Mutating a minibinder against a bacterial UPF0311 protein

The target was the bacterial UPF0311 protein SAMN05518683_1167.

Target sequence: MSIETKHVFDLTIYVDSPIEVGPVSAGERRIINITGGTFEGKNMRGVILPGGADYQVIRRDGVTEVVAHYSLQTTDGTPIYIVNRGYRYGPEEIINKLKQGEPVPDNSYYFKTMPTFEVSDERYAFLNRNLFVGIGTREPDCVKLKVFQVL

Starting minibinder: MNYAEFFKEALRLARRIAEESDDLDEVIAELRRRLRPVFERYARDNLGGWSEEELEEEFQYQFDLFRVILKFFHRQYLARKRAGQ

Predicted complex (target, then binder):
């Protein structure tokens, strides 16, 4: 038996340059402010509101833990809170290029997440009752995230 | 001007316009008027093969997205104004 999934929507997440806090007890702390963006899927679309951030730690074993908190708003005006946690890692030379904002081949690193959502509108209540996984891509100006519902 | 630069400039514009009037319809109309030249710069650099109809459809799509953001900023502005009384 395998896990079945269904694509829900894609996000394009615009970000500022990282605030490099530097080495702390958990590893290397970075904070990446989210400045806006868009999302689009078959049954819903809208914008990413500014004001969120990704609170990254690069662990001593080379794994980046991402923990992003931000808001979406649908074209009908419905706000959605998202918390996106996950892992990013790969060969050191690829990860160094990503930190510098340089392009890399799409399949040269691991970037997978488990986003969670909160929404009060019943039209989108499936977001409150399901598990989701995300496939992330870091580009020079943005993060792209494909979101899938676990069936 | 790429799309990320367009988005950033349009976002700044929506933020400014949201505080220029208490009337939501007025700020929406102003957004449409002032967003168009920003979109045209983006379109000139990226959509050179598009027809006038395709460009207008894309402008309307972008305007609809930034109207959502504008309404969000306008609600925040009105809430701050009411709290300051």
């Amino acid at each position: 038996m395998s896990i079945e999934t269904k694509h829900v929507f894609d996000l394009t997440i615009y970000v500022d340059s990282p605030i490099e806090v530097g080495p702390v007890s958990a590893g290397e702390r970075r904070i990446i402010n989210i400045t806006g963006g868009t999302f689009e899927g078959k049954n819903m679309r809208g914008v990413i509101l500014p004001g969120g951030a990704d609170y990254q730690v690069i662990r001593r074993d080379g794994v980046t833990e991402v923990v992003a908190h931000y808001s979406l708003q649908t074209t009908d005006g419905t706000p959605i809170y998202i918390v996106n946690r996950g892992y990013r890692y790969g060969p050191e030379e690829i990860i160094n290029k990503l930190k510098q904002g340089e392009p890399v081949p799409d399949n040269s690193y691991y970037f997978k997440t488990m986003p969670t959502f909160e929404v009060s509108d019943e039209r989108y209540a499936f977001l409150n009752r399901n598990l989701f996984v995300g496939i992330g891509t870091r580009e020079p100006d943005c993060v792209k995230l494909k979101v899938f519902q676990v069936l | 001007m790429n799309y990320a630069e367009f988005f950033k400039e349009a976002l700044r514009l929506a933020r400014r316009i949201a505080e220029e009037s208490d009337d939501l319809d007025e700020v929406i109309a102003e957004l449409r008027r002032r967003l168009r030249p920003v979109f045209e710069r983006y379109a000139r650099d990226n959509l050179g093969g598009w027809s006038e109809e395709e460009l207008e459809e894309e402008f309307q799509y972008q305007f609809d997205l930034f109207r959502v953001i504008l309404k969000f900023f306008h609600r925040q502005y009105l809430a701050r104004k009411r709290a300051g009384q």

All structures and binding outcomes here are computed predictions, with no experiment behind them.

The first variant changed V to K at position 68, in the binder's third helix, where the valine had packed against the target's Q73 and T75. The mutation was predicted to weaken binding severely, and the starting design remained the current lead. The variant could not be placed on the target with confidence, so its contacts were unknown. A long, charged lysine was probably a poor fit for a spot that had held a compact, nonpolar side chain.

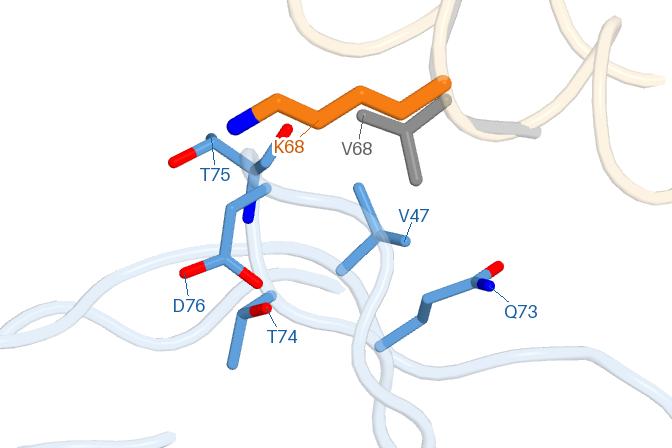
V to K at position 68, overlaid on the earlier design's pose near target Q73 and T75, with the old side chain in gray, the new one in orange and target residues in blue. The close-ups each come from a single predicted structure, whose polar contacts are dashed; the discussion ignores those that don't recur across predictions.

Further along that helix, F was changed to H at position 72. The phenylalanine had rested on L49, in a loop of the target. Predicted affinity rose, and this variant became the current lead. The histidine still lay against L49, and new contacts appeared elsewhere: binder F7 reached target T38, binder V68 reached target V47, and binder D64 formed a salt bridge with target R45. The smaller, more polar ring may have let the binder settle more closely onto the target.

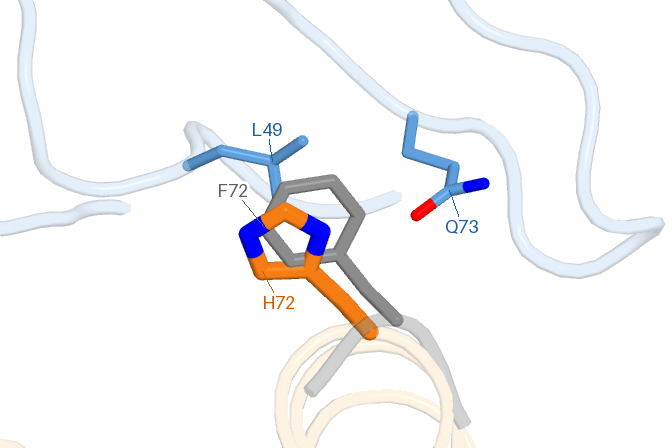
F to H at position 72, beside target L49 and Q73.

The next variant changed I to Y at position 69, also in the third helix, where the isoleucine had touched only target V47. This was predicted to boost binding greatly, and it was carried forward in the current lead. The tyrosine spread across target V47, I48, L49 and P50 and hydrogen bonded to the backbone of G37 and I48. The likely advantage was reach, since the longer side chain covered a hydrophobic stretch that isoleucine had left largely unused. How much the hydrogen bonds added could not be told from this variant.

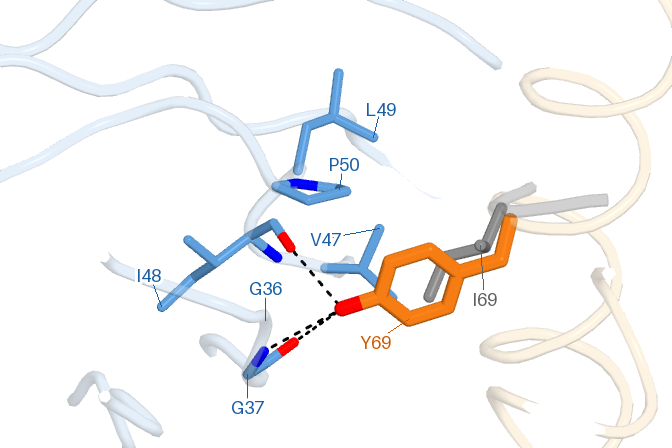
I to Y at position 69, with target G37 and the stretch from V47 to P50.

Two mutations were then made together, L to E at position 11 and Y to F at position 61. Binder L11, in the first helix, had only grazed target T35, while Y61, in the third, had packed on target E40 and R45 and hydrogen bonded to E40. The pair was predicted to be harmful and was dropped. The glutamate made no lasting contact with the target, and the phenylalanine kept the packing but had no hydroxyl to offer E40. Losing that bond may have mattered, but so may putting a charge in place of a leucine that could have supported the binder's fold.

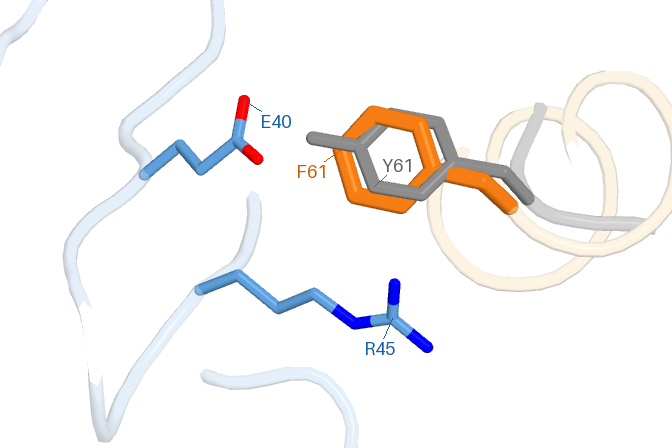
Y to F at position 61, next to target E40 and R45.

In the binder's first helix, F was changed to Y at position 7. The phenylalanine had lain across Y14, G36, G37 and T38 on the target's strands. Predicted affinity fell sharply, leaving the current lead unchanged. The tyrosine packed on Y14, G36 and G37 and added a hydrogen bond to the G37 backbone, though it no longer touched T38. Glycines leave a flat surface that a ring can approach closely, and the hydroxyl may have cost more in crowding or lost hydration than its bond returned.

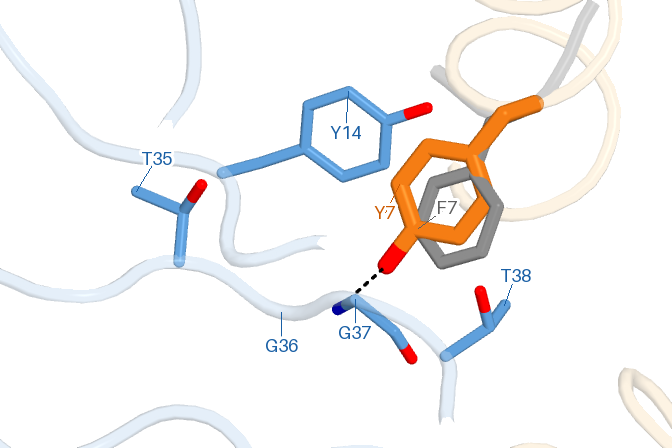
F to Y at position 7, against target Y14 and the strand from T35 to T38.

One turn earlier, A was changed to S at position 4, where the alanine had touched target Y14. The mutation was predicted to be harmless but brought no advantage, and it was not kept. The serine contacted D141 in a target loop instead and hydrogen bonded to it. Near the end of the helix, such a bond probably competed with water and yielded little net gain.

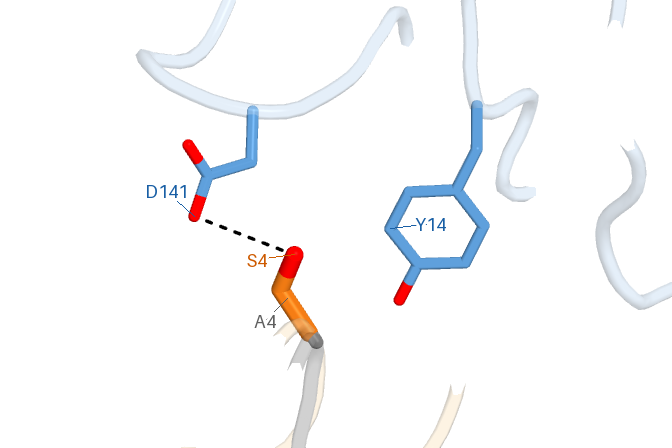
A to S at position 4, near target Y14 and D141.

Another variant combined L to V at position 70 with R to P at position 75, both in the binder's third helix. Neither original residue had been in steady contact with the target. The combination was predicted to strengthen binding, and both mutations entered the current lead. The new residues also stayed off the target, and the only contact change was that binder F7 lost its packing on target G36. The contacts did not explain the gain. Proline tends to bend or end a helix, so a change in binder shape was possible, but neither mutation could be credited alone.

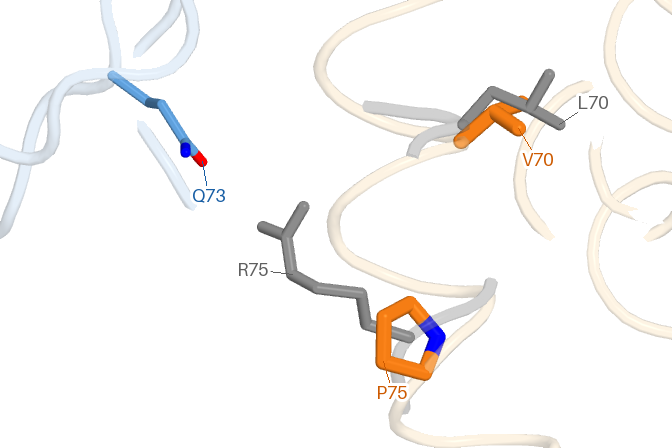
L to V at position 70 and R to P at position 75 of the binder, with target Q73.

Next came L to V at position 65 together with Y to N at position 69. Binder L65 had packed on target G46 and V47, and Y69 had covered target V47 through P50 while bonding to the G37 and I48 backbone. These mutations were predicted to diminish binding drastically and were discarded. No reliable bound arrangement emerged. Both side chains had been shortened and one made much more polar, which plausibly removed too much of the hydrophobic cover around V47, although their separate effects were unknown.

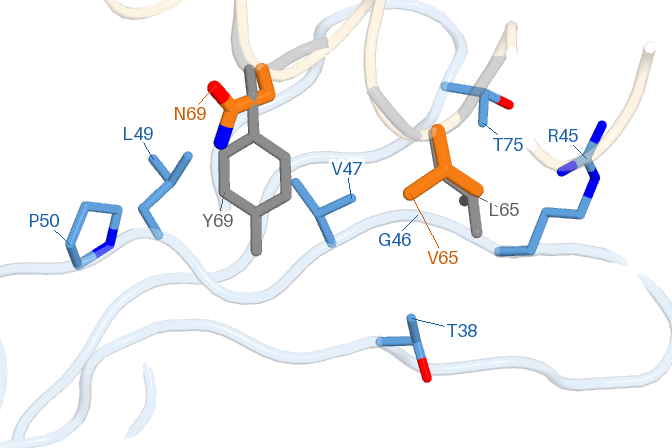
L to V at position 65 and Y to N at position 69, superimposed on the earlier design's pose near target G46, V47, L49 and P50.

F to Y at position 7 was then paired with Y to F at position 69. In the current lead, binder F7 sat on target Y14, G37 and T38, and binder Y69 lay along V47 to P50 with its backbone hydrogen bonds. Predicted affinity dropped steeply, and neither mutation was retained. The new Y7 kept the old packing, added G36 and bonded to the G37 backbone, while binder Y3 came to touch target Y14. F69 held on to V47 and L49 but lost I48, P50 and the hydrogen bonds. Because tyrosine at position 7 had already been costly alone, the loss could not be pinned on position 69.

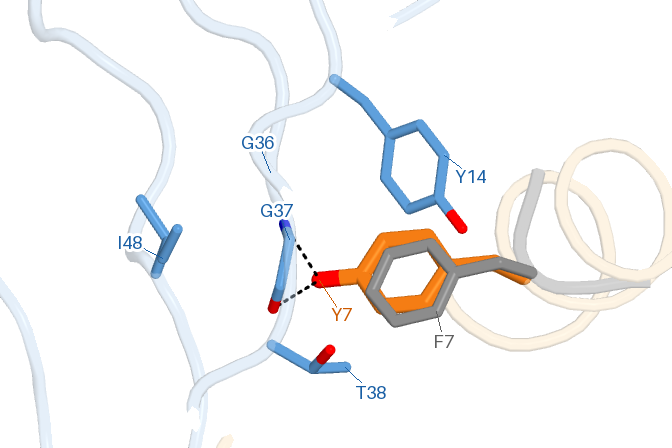
F to Y at position 7, with target Y14, G36, G37, T38 and I48.

The following variant changed D to I at position 64 and Y to M at position 69. Binder D64 had formed the salt bridge with target R45, and Y69 had spanned target V47 to P50. Predicted binding was about the same, so the current lead stood. The isoleucine gave up the salt bridge and packed on target T75, the methionine touched V47 and P50 without hydrogen bonding, and binder F7 regained target G36. Either the lost polar contacts had been worth little or the new packing made up for them.

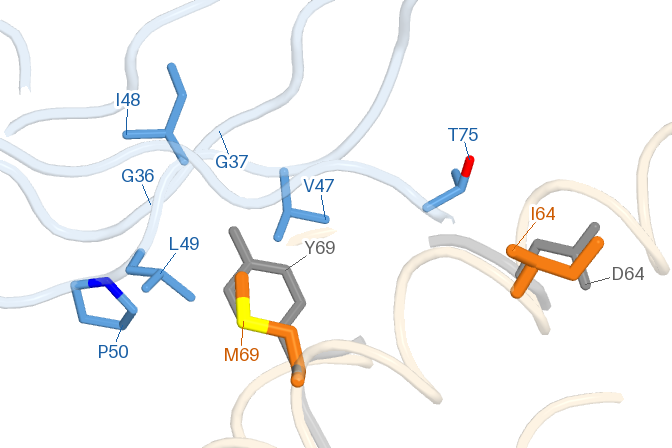
D to I at position 64 and Y to M at position 69, with target V47 to P50 and T75.

Back in the first helix, R was changed to S at position 15, where the arginine had just brushed target P50. This was predicted to be harmless, with no benefit to carry forward. The serine had no persistent contact with the target, which suggested that the arginine's glancing touch had contributed little.

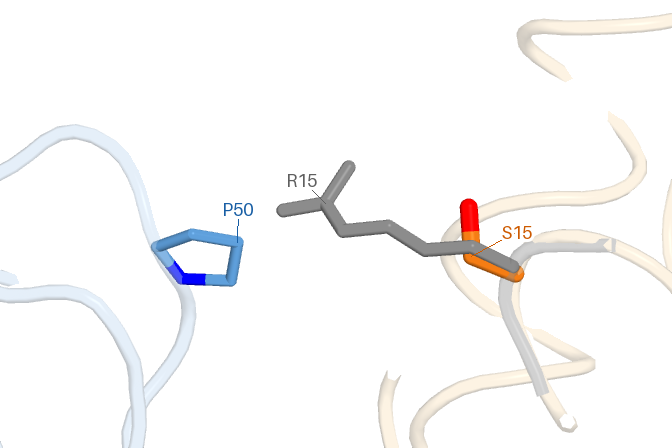
R to S at position 15, near target P50.

In the loop at the binder's N terminus, N was changed to S at position 2. The asparagine had made only marginal contact with target D141. Predicted affinity hardly moved, and the mutation was set aside. The serine did not engage the target, and this position probably lay too far out on the rim to matter.

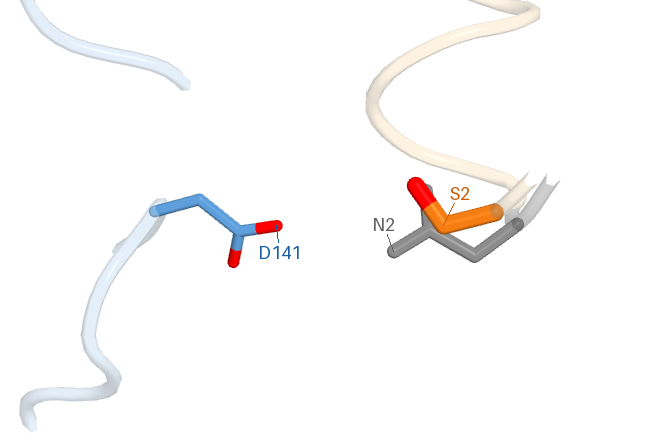
N to S at position 2, near target D141.

A further variant joined F to Y at position 7 with Y to H at position 61. Binder F7 had packed on target Y14, G37 and T38, and Y61 had lain against target E40 and R45, bonding to E40. Together they were predicted to weaken binding and were not adopted. Y7 again added G36 and the bond to the G37 backbone. H61 hydrogen bonded to both E40 and R45, including a backbone bond with R45, but packed only on R45. The loss was milder than with Y7 alone, so histidine may have compensated in part, though that earlier comparison had used a different lead.

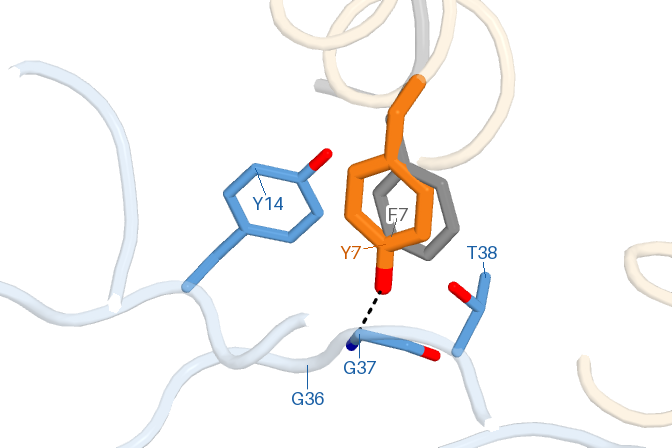
F to Y at position 7, over target Y14, G36, G37 and T38.

F to Y at position 7 was also combined with V to L at position 68. Binder F7 had rested on target Y14, G37 and T38, and V68 on target V47, Q73 and T75. The pair was predicted to be very harmful, and the current lead was kept. Y7 retained the packing and bonded to the G37 backbone, and binder Y3 touched target Y14, but L68 lost Q73. The third helix also lost the packing of Y61 on target E40, that of L65 on target G46, and the salt bridge from D64 to target R45. The larger leucine may have pushed this helix away, although its effect could not be separated from that of Y7.

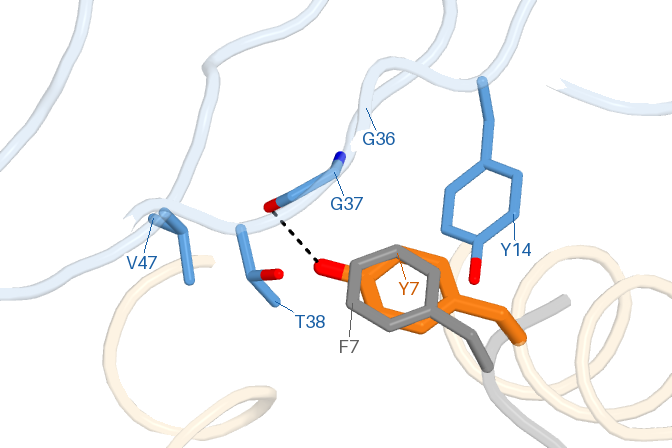
F to Y at position 7, with target Y14, G36 to T38 and V47.

Y to M at position 69 was then made alone, replacing the ring that covered target V47 to P50 and bonded to the G37 and I48 backbone. Predicted affinity stayed essentially level, and tyrosine remained in the current lead. The methionine packed on V47 and P50, and binder F7 picked up target G36. The backbone hydrogen bonds therefore appeared dispensable, and what tyrosine and methionine shared was the length to reach P50. The similar outcome with and without I64 also suggested that the salt bridge from binder D64 was replaceable.

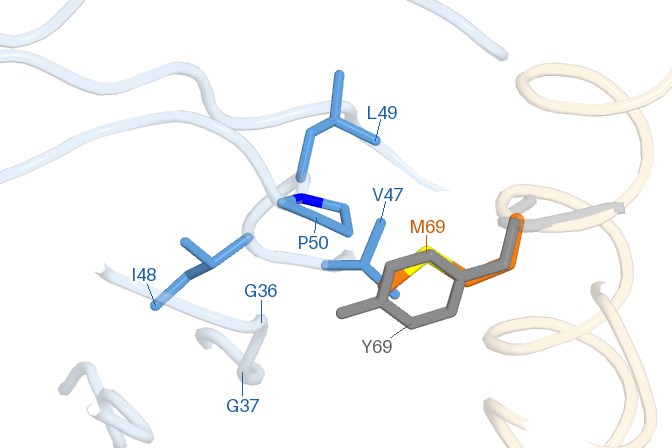
Y to M at position 69, with target G36, G37 and V47 to P50.

At position 4, A was changed to Y. In the current lead, the alanine touched target Y14 and D141. The mutation was predicted to have little effect on binding and was not kept. The tyrosine packed on the same residues, and binder F7 again gained target G36. That so large a ring was tolerated without benefit suggested an open edge with no pocket to fill.

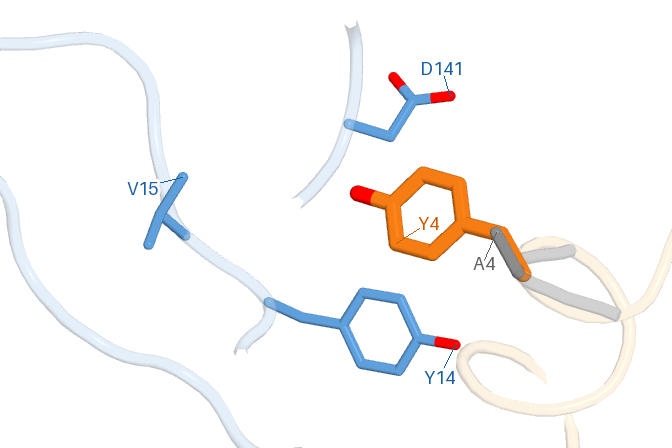
A to Y at position 4, beside target Y14, V15 and D141.

Another variant changed F to E at position 7, removing the ring that lay on target Y14, G37 and T38. This was predicted to diminish binding strongly, and it was rejected. The glutamate touched and hydrogen bonded to Y14 and T38 but left G37. Binder K8 gained packing on target Y14 and a salt bridge with D141, binder L65 reached target T38, and binder A4 lost Y14. As with tyrosine, new polar contacts apparently could not replace the fit of a purely nonpolar ring, and partly burying a charge may have added to the cost.

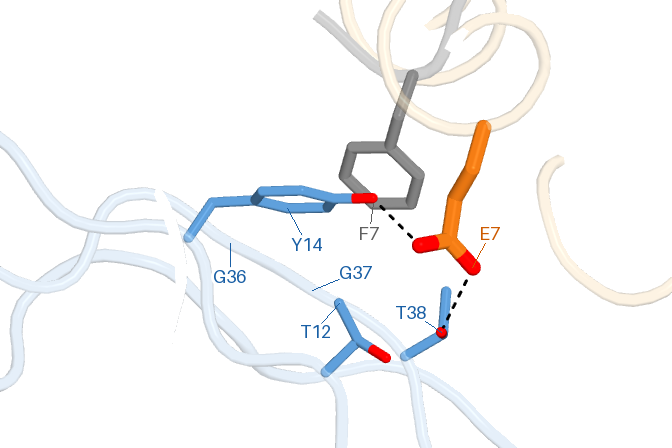
F to E at position 7, with target Y14, G36, G37 and T38.

Position 4 was also changed from A to N, again replacing the alanine that touched target Y14 and D141. Predicted binding was largely unchanged, so the alanine stayed. The asparagine packed on Y14 and hydrogen bonded to Y14 and D141, while binder K8 gained contact with Y14 and a salt bridge with D141. These additions probably remained too exposed to water to count for much.

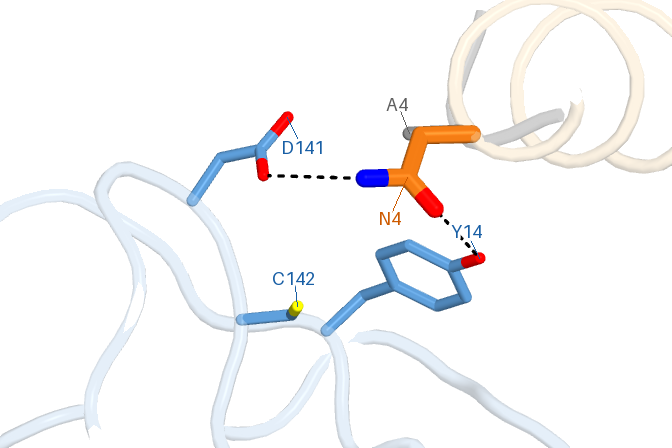
A to N at position 4, near target Y14, D141 and C142.

The best design overall carried F to H at position 72, I to Y at position 69, L to V at position 70 and R to P at position 75. It was predicted to bind far more strongly than the starting design, with a confidently modelled interface.

Final minibinder: MNYAEFFKEALRLARRIAEESDDLDEVIAELRRRLRPVFERYARDNLGGWSEEELEEEFQYQFDLFRVYVKHFHPQYLARKRAGQ

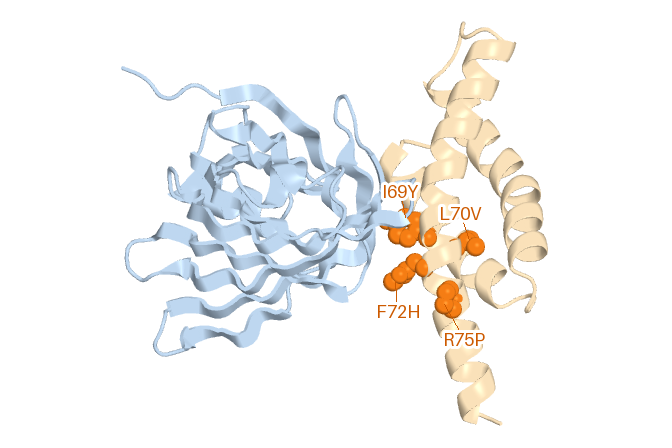
The whole final complex, with the target in pale blue, the binder in pale orange and the side chains that differ from the start as orange spheres.

Against this target, the predictions favored close, mostly nonpolar packing from the binder's first and third helices. Position 7 did best with phenylalanine on target Y14, G37 and T38. Position 69 favored a long side chain reaching from target V47 to P50, with tyrosine and methionine about equal. Compact valine suited position 68, against target V47, Q73 and T75, and histidine was preferred to phenylalanine at position 72, on target L49. Binder L65 on target G46 and V47, and binder Y61 on target E40 and R45, were reasonable to keep, though neither was changed alone. V70 and P75 were favored as a pair without touching the target, while binder positions 2, 4, 15 and probably 64 tolerated the changes tried.

The predictions argued against tyrosine or glutamate at position 7, lysine at position 68, and shortening positions 65 and 69 together. They also gave little reason to add hydrogen bonds or salt bridges for their own sake, since those made at the rim near target D141 brought no predicted gain and those made from position 7 came with predicted losses.